User: The target is a STAS domain-containing protein from Streptomyces.

Target sequence: MDEPVTPSFGTGPHTVRLALTGDLDYDSCAELLERVRRALDDGGEVQELHLDCRELGLVDSMGLSTLLQIHRSACRDGIALHLADVGPALRRLLELTGTYEYLTTPRQYEPPAESGHGRS

Starting minibinder sequence: GPPPRWLNVLRLKDSGEWYFFYYDGADDEKFEELEEEIEDMSEEEAIERFREVAEELGAELRIVYV

Predicted structure:
Amino acid sequence: MDEPVTPSFGTGPHTVRLALTGDLDYDSCAELLERVRRALDDGGEVQELHLDCRELGLVDSMGLSTLLQIHRSACRDGIALHLADVGPALRRLLELTGTYEYLTTPRQYEPPAESGHGRS
Amino acid sequence: GPPPRWLNVLRLKDSGEWYFFYYDGADDEKFEELEEEIEDMSEEEAIERFREVAEELGAELRIVYV
Repeated sequence: MDEPVTPSFGTGPHTVRLALTGDLDYDSCAELLERVRRALDDGGEVQELHLDCRELGLVDSMGLSTLLQIHRSACRDGIALHLADVGPALRRLLELTGTYEYLTTPRQYEPPAESGHGRS
Repeated sequence: GPPPRWLNVLRLKDSGEWYFFYYDGADDEKFEELEEEIEDMSEEEAIERFREVAEELGAELRIVYV
């Protein structure tokens, strides 16, 4: 069961969604990290983080590294990351690096046994 | 259990980072110390270390340069 959603305060219930816009590169990566931190803090007991890539521009190696860092950190906190609406350029980068499934498929196959999110 | 899994390794040349995950990343927490070790290694040393870890896990090693 996806479980009854317990609404959280701030940006949403247990699912947090952030729209990515513009290019993700050296100049913008720190801002994304801060936006993610704030969204997760405001969300309370977040279980899923969705990054909407519909309006995302170009992603270079620094951008990919940032997405991977967000993924690693979220997973350690028990938060499933999902990249939604990945455009063709980013898809190609993810496929060339073998990270497409790793970053685009929510890991709900084995749901968290509890609210094993970060600051527990 | 499922069949043998992959130790997936990315070399992110522009940032100088290594990124790796076992299988689908479910065990990533177990590798925090390894992450710290790898950051201080030369490329040749890191590759050899990843080979050792893959052998210990009974996993296949996949390295991709980006």

Expert: All structures and binding outcomes here are computed predictions, not laboratory measurements.

User: The first step is Tyr19Glu + Glu35Trp. Binder Tyr19, on strand 2, rests against target Leu68, Arg72 and Tyr102, hydrogen bonding to Tyr102 and the Leu68 backbone. Binder Glu35, on helix 1, forms salt bridges with target Arg72 and Arg76. Would this variant be a stronger or a weaker candidate for binding?

Expert: Neither; it is predicted to be about equivalent, so the starting design stays. In a shifted pose, Glu19 contacts target Ser65 and Leu68 and pairs with Arg72, which Trp35 also touches. These gains may offset the lost ring and the bonds that binder Phe20 and Asp28 no longer make to that arginine.

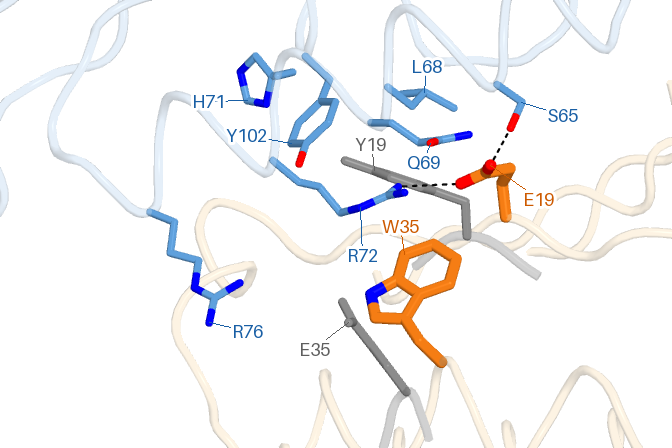
Tyr19Glu + Glu35Trp, with old side chains gray, new ones orange, and target residues including Leu68, Arg72 and Tyr102 blue. Dashes in these pictures mark polar contacts in a single prediction; the text counts only contacts that most of the models share.

User: Binder Phe20, on strand 2, hydrogen bonds to target Arg72 through its backbone. Does Tyr19Phe + Phe20Ala sacrifice binding strength?

Expert: No, predicted strength improves greatly, making this the best design so far. Phe19 keeps the ring contacts without the hydrogen bonds, and Ala20 keeps the backbone bond. The pose shifts, bringing binder Phe21 against target Gly98 and binder Tyr23 against target Glu101. A better overall fit may be responsible, though neither mutation can be credited alone.

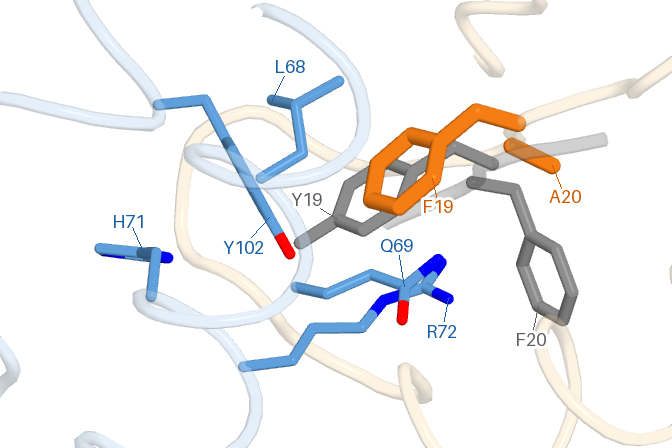
Tyr19Phe + Phe20Ala beside target Leu68, Arg72 and Tyr102.

User: Binder Ser15, in a loop, only grazes target Met62, while binder Phe19 lies against target Leu68, Arg72 and Tyr102. Tell me if Ser15Leu + Phe19Tyr compromises binding.

Expert: It doesn't; it strengthens predicted binding, and both mutations carry forward. Leu15 settles against target Met62, and the restored Tyr19 hydrogen bonds to target Arg72, Tyr102 and the Leu68 backbone. The nonpolar contact, the hydroxyl or both could be helping.

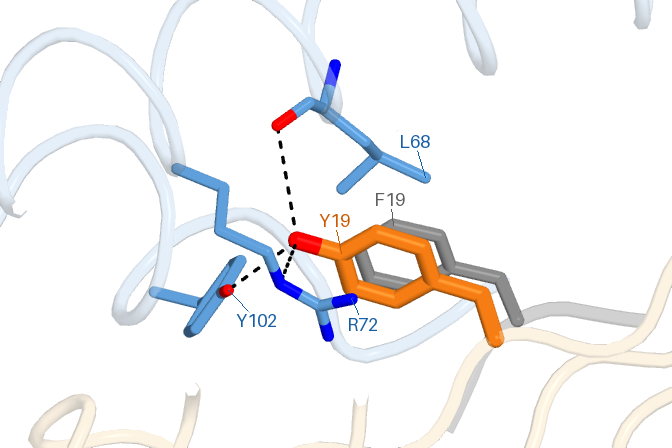
Phe19Tyr among target Leu68, Arg72 and Tyr102.

User: Binder Leu15 now touches target Met62, and the backbone of binder Gly25, in another loop, bonds to target Arg107. Does Leu15Asn + Gly25Glu bring about stronger binding than the best design so far?

Expert: No, modelled binding weakens sharply. Asn15 still reaches target Met62, but a polar amide probably suits methionine less well. Glu25 finds no lasting partner. Binder Asp14 gains a hydrogen bond to target Ser61 but also nears target Asp60, where like charges may repel.

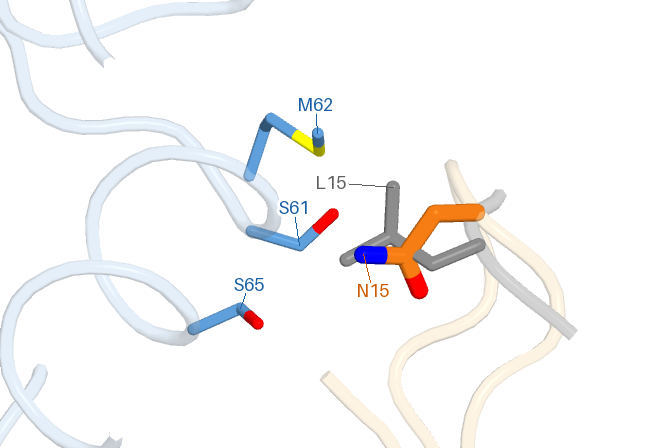
Leu15Asn near target Ser61, Met62 and Ser65.

User: Binder Leu12, on strand 1, brushes target Ser61, Leu64 and Ser65. Binder Asp28, on helix 1, hydrogen bonds to target Tyr102 and pairs with Arg107. Would Leu12Tyr + Asp28Trp make a stronger or a weaker candidate?

Expert: Much weaker, the predictions suggest. No reliable bound arrangement emerges, so the new contacts are unknown. The larger rings may crowd the interface, or the aspartate's polar bonds may be missed.

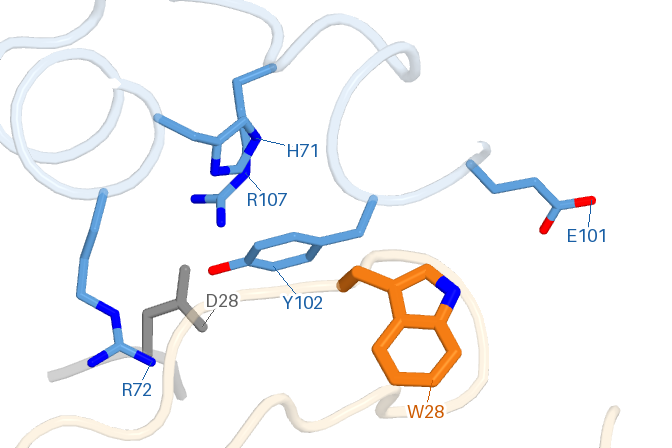
Asp28Trp, laid onto the earlier design's pose, near target Arg72, Tyr102 and Arg107.

User: Binder Gly25 and Asp28 both engage target Arg107, and the aspartate also holds target Tyr102. Does Gly25Gln + Asp28Val sacrifice binding strength?

Expert: Yes, predicted strength is sacrificed. Gln25 only skims target Gln108, and Val28 leans on target Arg72. That contact probably cannot replace the lost hydrogen bonds and salt bridge.

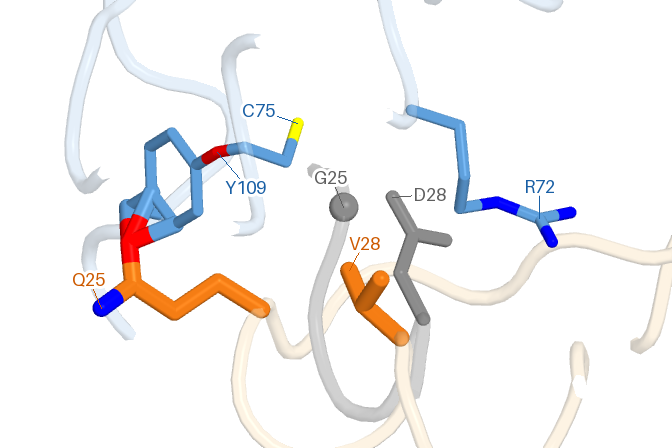
Gly25Gln + Asp28Val near target Arg72, Cys75 and Tyr109, with the old binder laid onto the new pose.

User: Binder Tyr19 bonds to target Leu68, Arg72 and Tyr102, while the binder's loop residue Ala26 has no consistent contact. Tell me if Tyr19Val + Ala26Ile compromises binding.

Expert: Yes, computed binding is severely compromised. The binder cannot be placed with confidence. Valine lacks tyrosine's reach and hydroxyl, a plausible cause, although Ile26 may contribute.

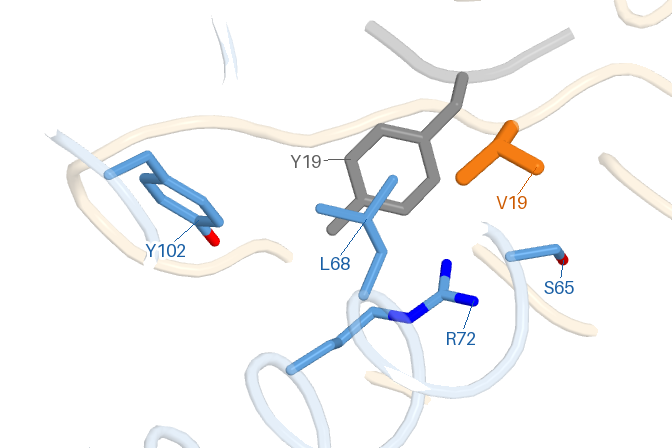
Tyr19Val with target Ser65, Leu68, Arg72 and Tyr102.

User: Binder Leu15 sits against target Met62, and binder Glu35 pairs with target Arg72. Does Leu15Asn + Glu35Tyr bring about stronger binding than the best design so far?

Expert: No, binding is expected to weaken greatly. Asn15 stays by target Met62, Tyr35 lies against target Arg72 without a salt bridge, and binder Tyr19 loses its hydrogen bond to that arginine. Both Asn15 variants fare badly, suggesting that leucine matters here, though neither isolates it.

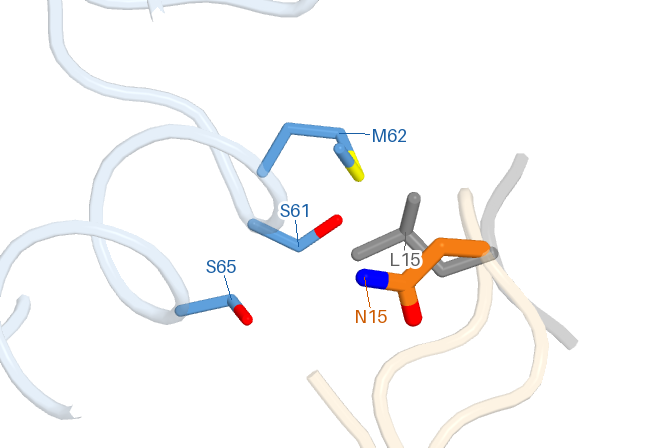
Leu15Asn alongside target Ser61, Met62 and Ser65.

User: Binder Leu12 makes only glancing contact with target Ser61, Leu64 and Ser65. Would the Leu12Phe variant be a stronger or a weaker candidate?

Expert: Stronger, by prediction, and it becomes the best design so far. Phe12 fits against all those target residues and reaches Leu68 too. Its broad ring likely covers a stretch of helix that leucine leaves loosely filled. Since an aromatic ring fits here, the earlier Leu12Tyr + Asp28Trp result may reflect the extra hydroxyl or the tryptophan.

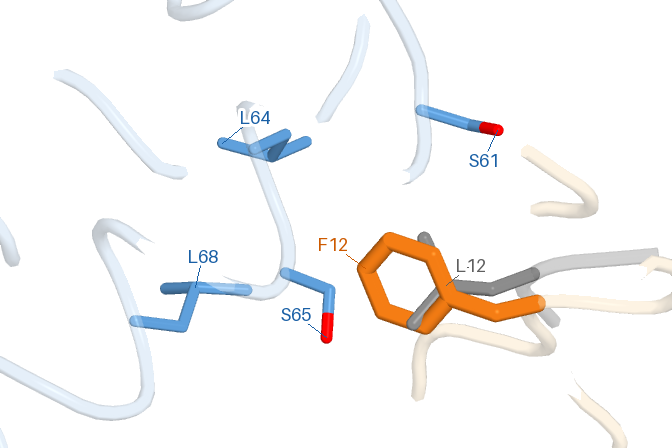
Leu12Phe beside target Ser61, Leu64, Ser65 and Leu68.

User: Binder Ala20 has its backbone bond to target Arg72, and binder Gly25 now just brushes target Tyr102. Does Ala20Val + Gly25Glu sacrifice binding strength?

Expert: Yes, modelled strength drops. Val20 keeps the backbone bond, Glu25 hardly reaches target Arg107, and binder Asp28 no longer rests against target Tyr102. Small residues may help this region settle, but the contacts do not clearly explain the loss.

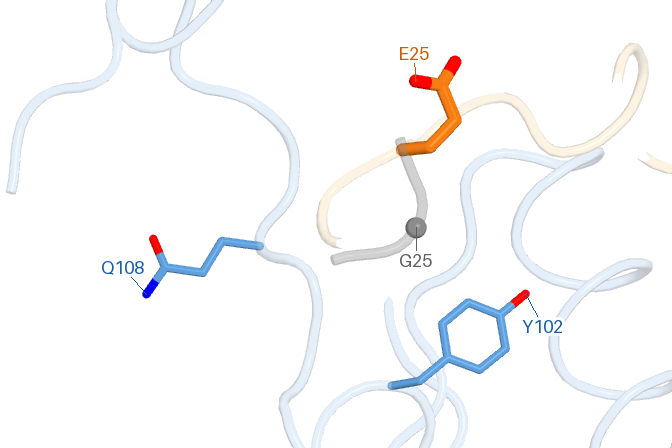
Gly25Glu near target Tyr102 and Gln108.

User: On strand 2, binder Phe21 covers target Gly98, Thr99 and Tyr102, and binder Tyr19 bonds to target Leu68, Arg72 and Tyr102. Tell me if Tyr19Phe + Phe21Pro compromises binding.

Expert: Yes, predicted binding suffers badly. The pose shifts, Phe19 keeps only the ring contacts, and Pro21 touches just target Tyr102. Binder Tyr23 leaves target Glu101, and binder Asp28 loses its bond to target Tyr102. Phe19 is tolerated in an earlier step, so proline is the likelier cause: it removes an aromatic ring and a backbone NH that strands use for pairing.

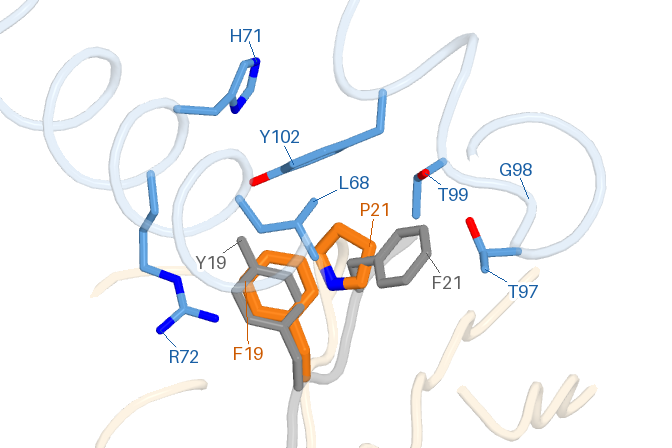
Tyr19Phe + Phe21Pro with target Leu68, Arg72, Gly98, Thr99 and Tyr102.

User: Binder Phe12 spans the target helix from Ser61 to Leu68, and binder Tyr19 continues across target Arg72 and Tyr102. Does Phe12Val + Tyr19Thr bring about stronger binding than the best design so far?

Expert: No, computed binding is far weaker. In a shifted pose, Val12 reaches only target Ser61 and Thr19 only target Leu68. These short, branched side chains probably leave much of the helix uncovered.

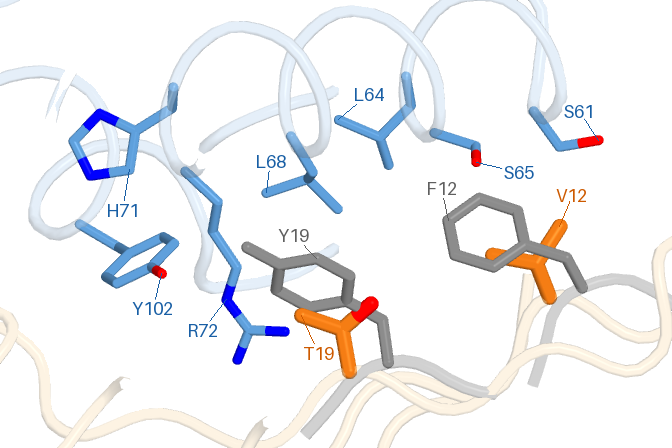
Phe12Val + Tyr19Thr near target Ser61, Leu64, Leu68 and Arg72.

User: The binder's Tyr19 and Phe21 rings both meet target Tyr102. Would Tyr19Glu + Phe21Asp make a stronger or a weaker candidate?

Expert: Far weaker, it seems from the prediction, which yields no dependable pose. Burying carboxylates in place of both rings is probably costly. Glu19 is tolerated in the first step, but there Phe21 remains and Trp35 is added.

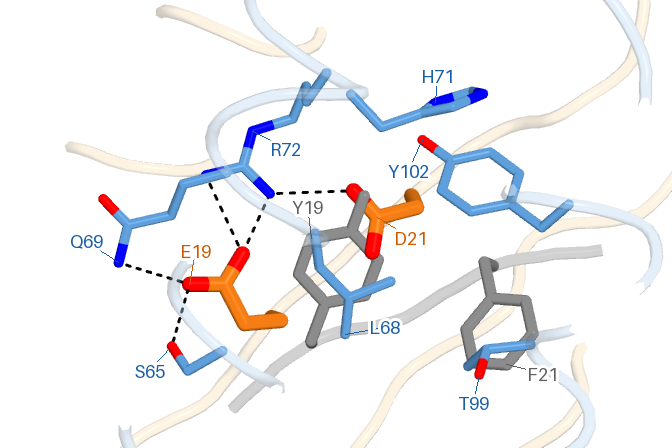
Tyr19Glu + Phe21Asp beside target Leu68, Arg72, Thr99 and Tyr102.

User: Binder Phe21 lies over target Gly98, Thr99 and Tyr102. Does Phe21Trp sacrifice binding strength?

Expert: Yes, strength is predicted to fall. Trp21 touches the same residues, but packing is lost between binder Tyr23 and target Glu101, and between binder Asp28 and target Tyr102. The larger ring may nudge its neighbours out of place.

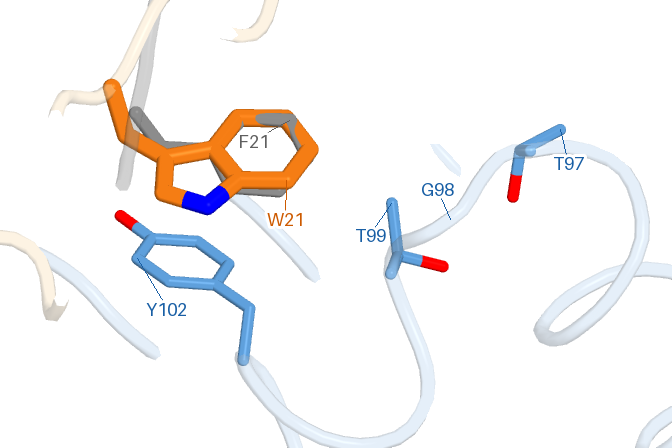
Phe21Trp with target Thr97, Gly98, Thr99 and Tyr102.

User: Binder Phe12 rests on target Ser61, Leu64, Ser65 and Leu68. Tell me if Phe12Asp compromises binding.

Expert: Yes, modelled binding is heavily compromised. Asp12 hydrogen bonds to target Ser61 but gives up the ring's packing. A small charged group is presumably a poor partner for the target's leucines.

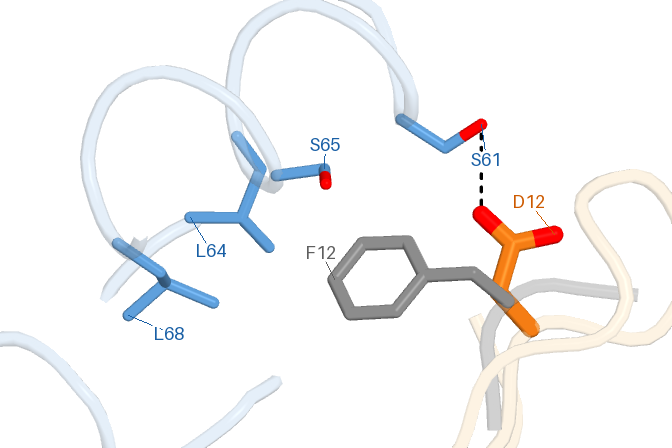
Phe12Asp near target Ser61, Leu64, Ser65 and Leu68.

User: Binder Tyr19 both touches and hydrogen bonds to target Leu68, Arg72 and Tyr102. Does Tyr19Arg bring about stronger binding than the best design so far?

Expert: No, predicted binding weakens. Arg19 keeps contact with target Leu68 and bonds to Ser65, but loses Tyr102 and sits close to Arg72. Repulsion between the positive charges likely adds to the cost of losing the ring.

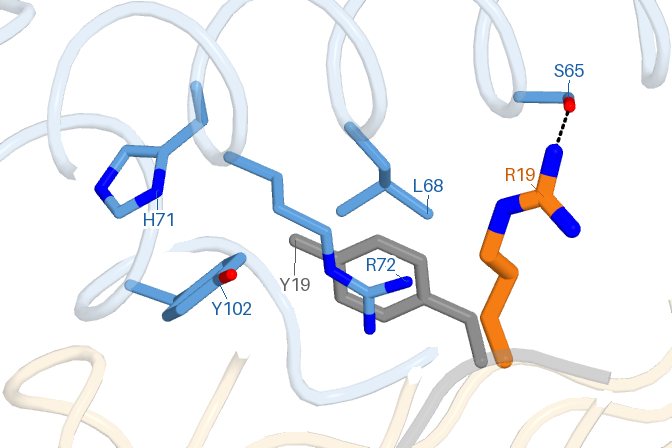
Tyr19Arg among target Ser65, Leu68, Arg72 and Tyr102.

User: Binder Val64, on strand 3, lightly touches target Leu96 and Thr97. Would the Val64Thr variant be a stronger or a weaker candidate?

Expert: Neither; computed binding is about the same, and valine stays. Thr64 makes the same faint contacts, so a similarly shaped residue probably changes little at this edge.

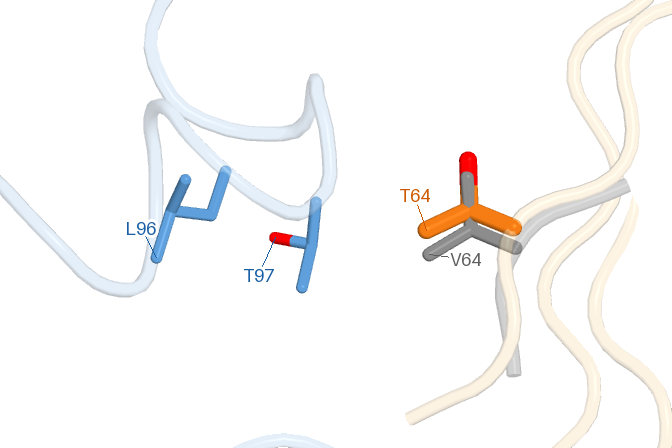
Val64Thr beside target Leu96 and Thr97.

User: Which design is best overall?

Expert: The one carrying Leu12Phe + Ser15Leu + Phe20Ala, with Tyr19 restored. It is predicted to bind far better than the start, and its modelled interface is confident.

Its sequence: GPPPRWLNVLRFKDLGEWYAFYYDGADDEKFEELEEEIEDMSEEEAIERFREVAEELGAELRIVYV

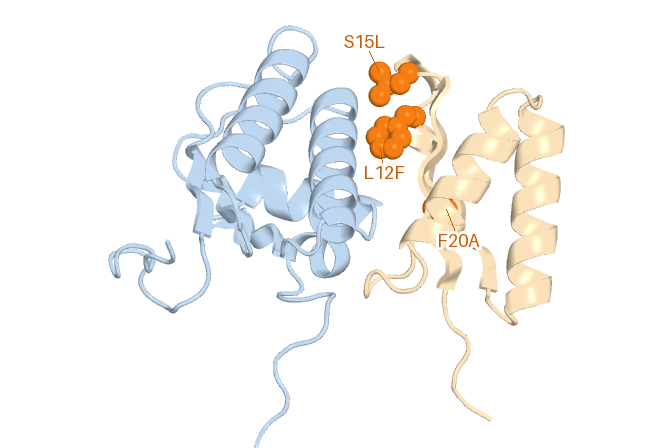
The whole final complex, with the target pale blue, the binder pale orange and side chains that differ from the start as orange spheres.

User: What does this target want from a binder?

Expert: The predictions favor a core of aromatic side chains on the binder's strands. Phenylalanine at 12 covers the target helix from Ser61 to Leu68. Tyrosine at 19 links target Leu68, Arg72 and Tyr102, although its hydroxyl's value is never isolated. Phenylalanine at 21 suits target Gly98, Thr99 and Tyr102 better than tryptophan does.

Around that core, on evidence from paired mutations only, they favor a binder with leucine at 15 against target Met62, small residues at 20 and 25, and acidic residues at 28 and 35 facing target Tyr102 and Arg72. Binder position 64 accepts valine or threonine.

They generally disfavor short or charged replacements for the core rings, proline at 21 and asparagine at 15.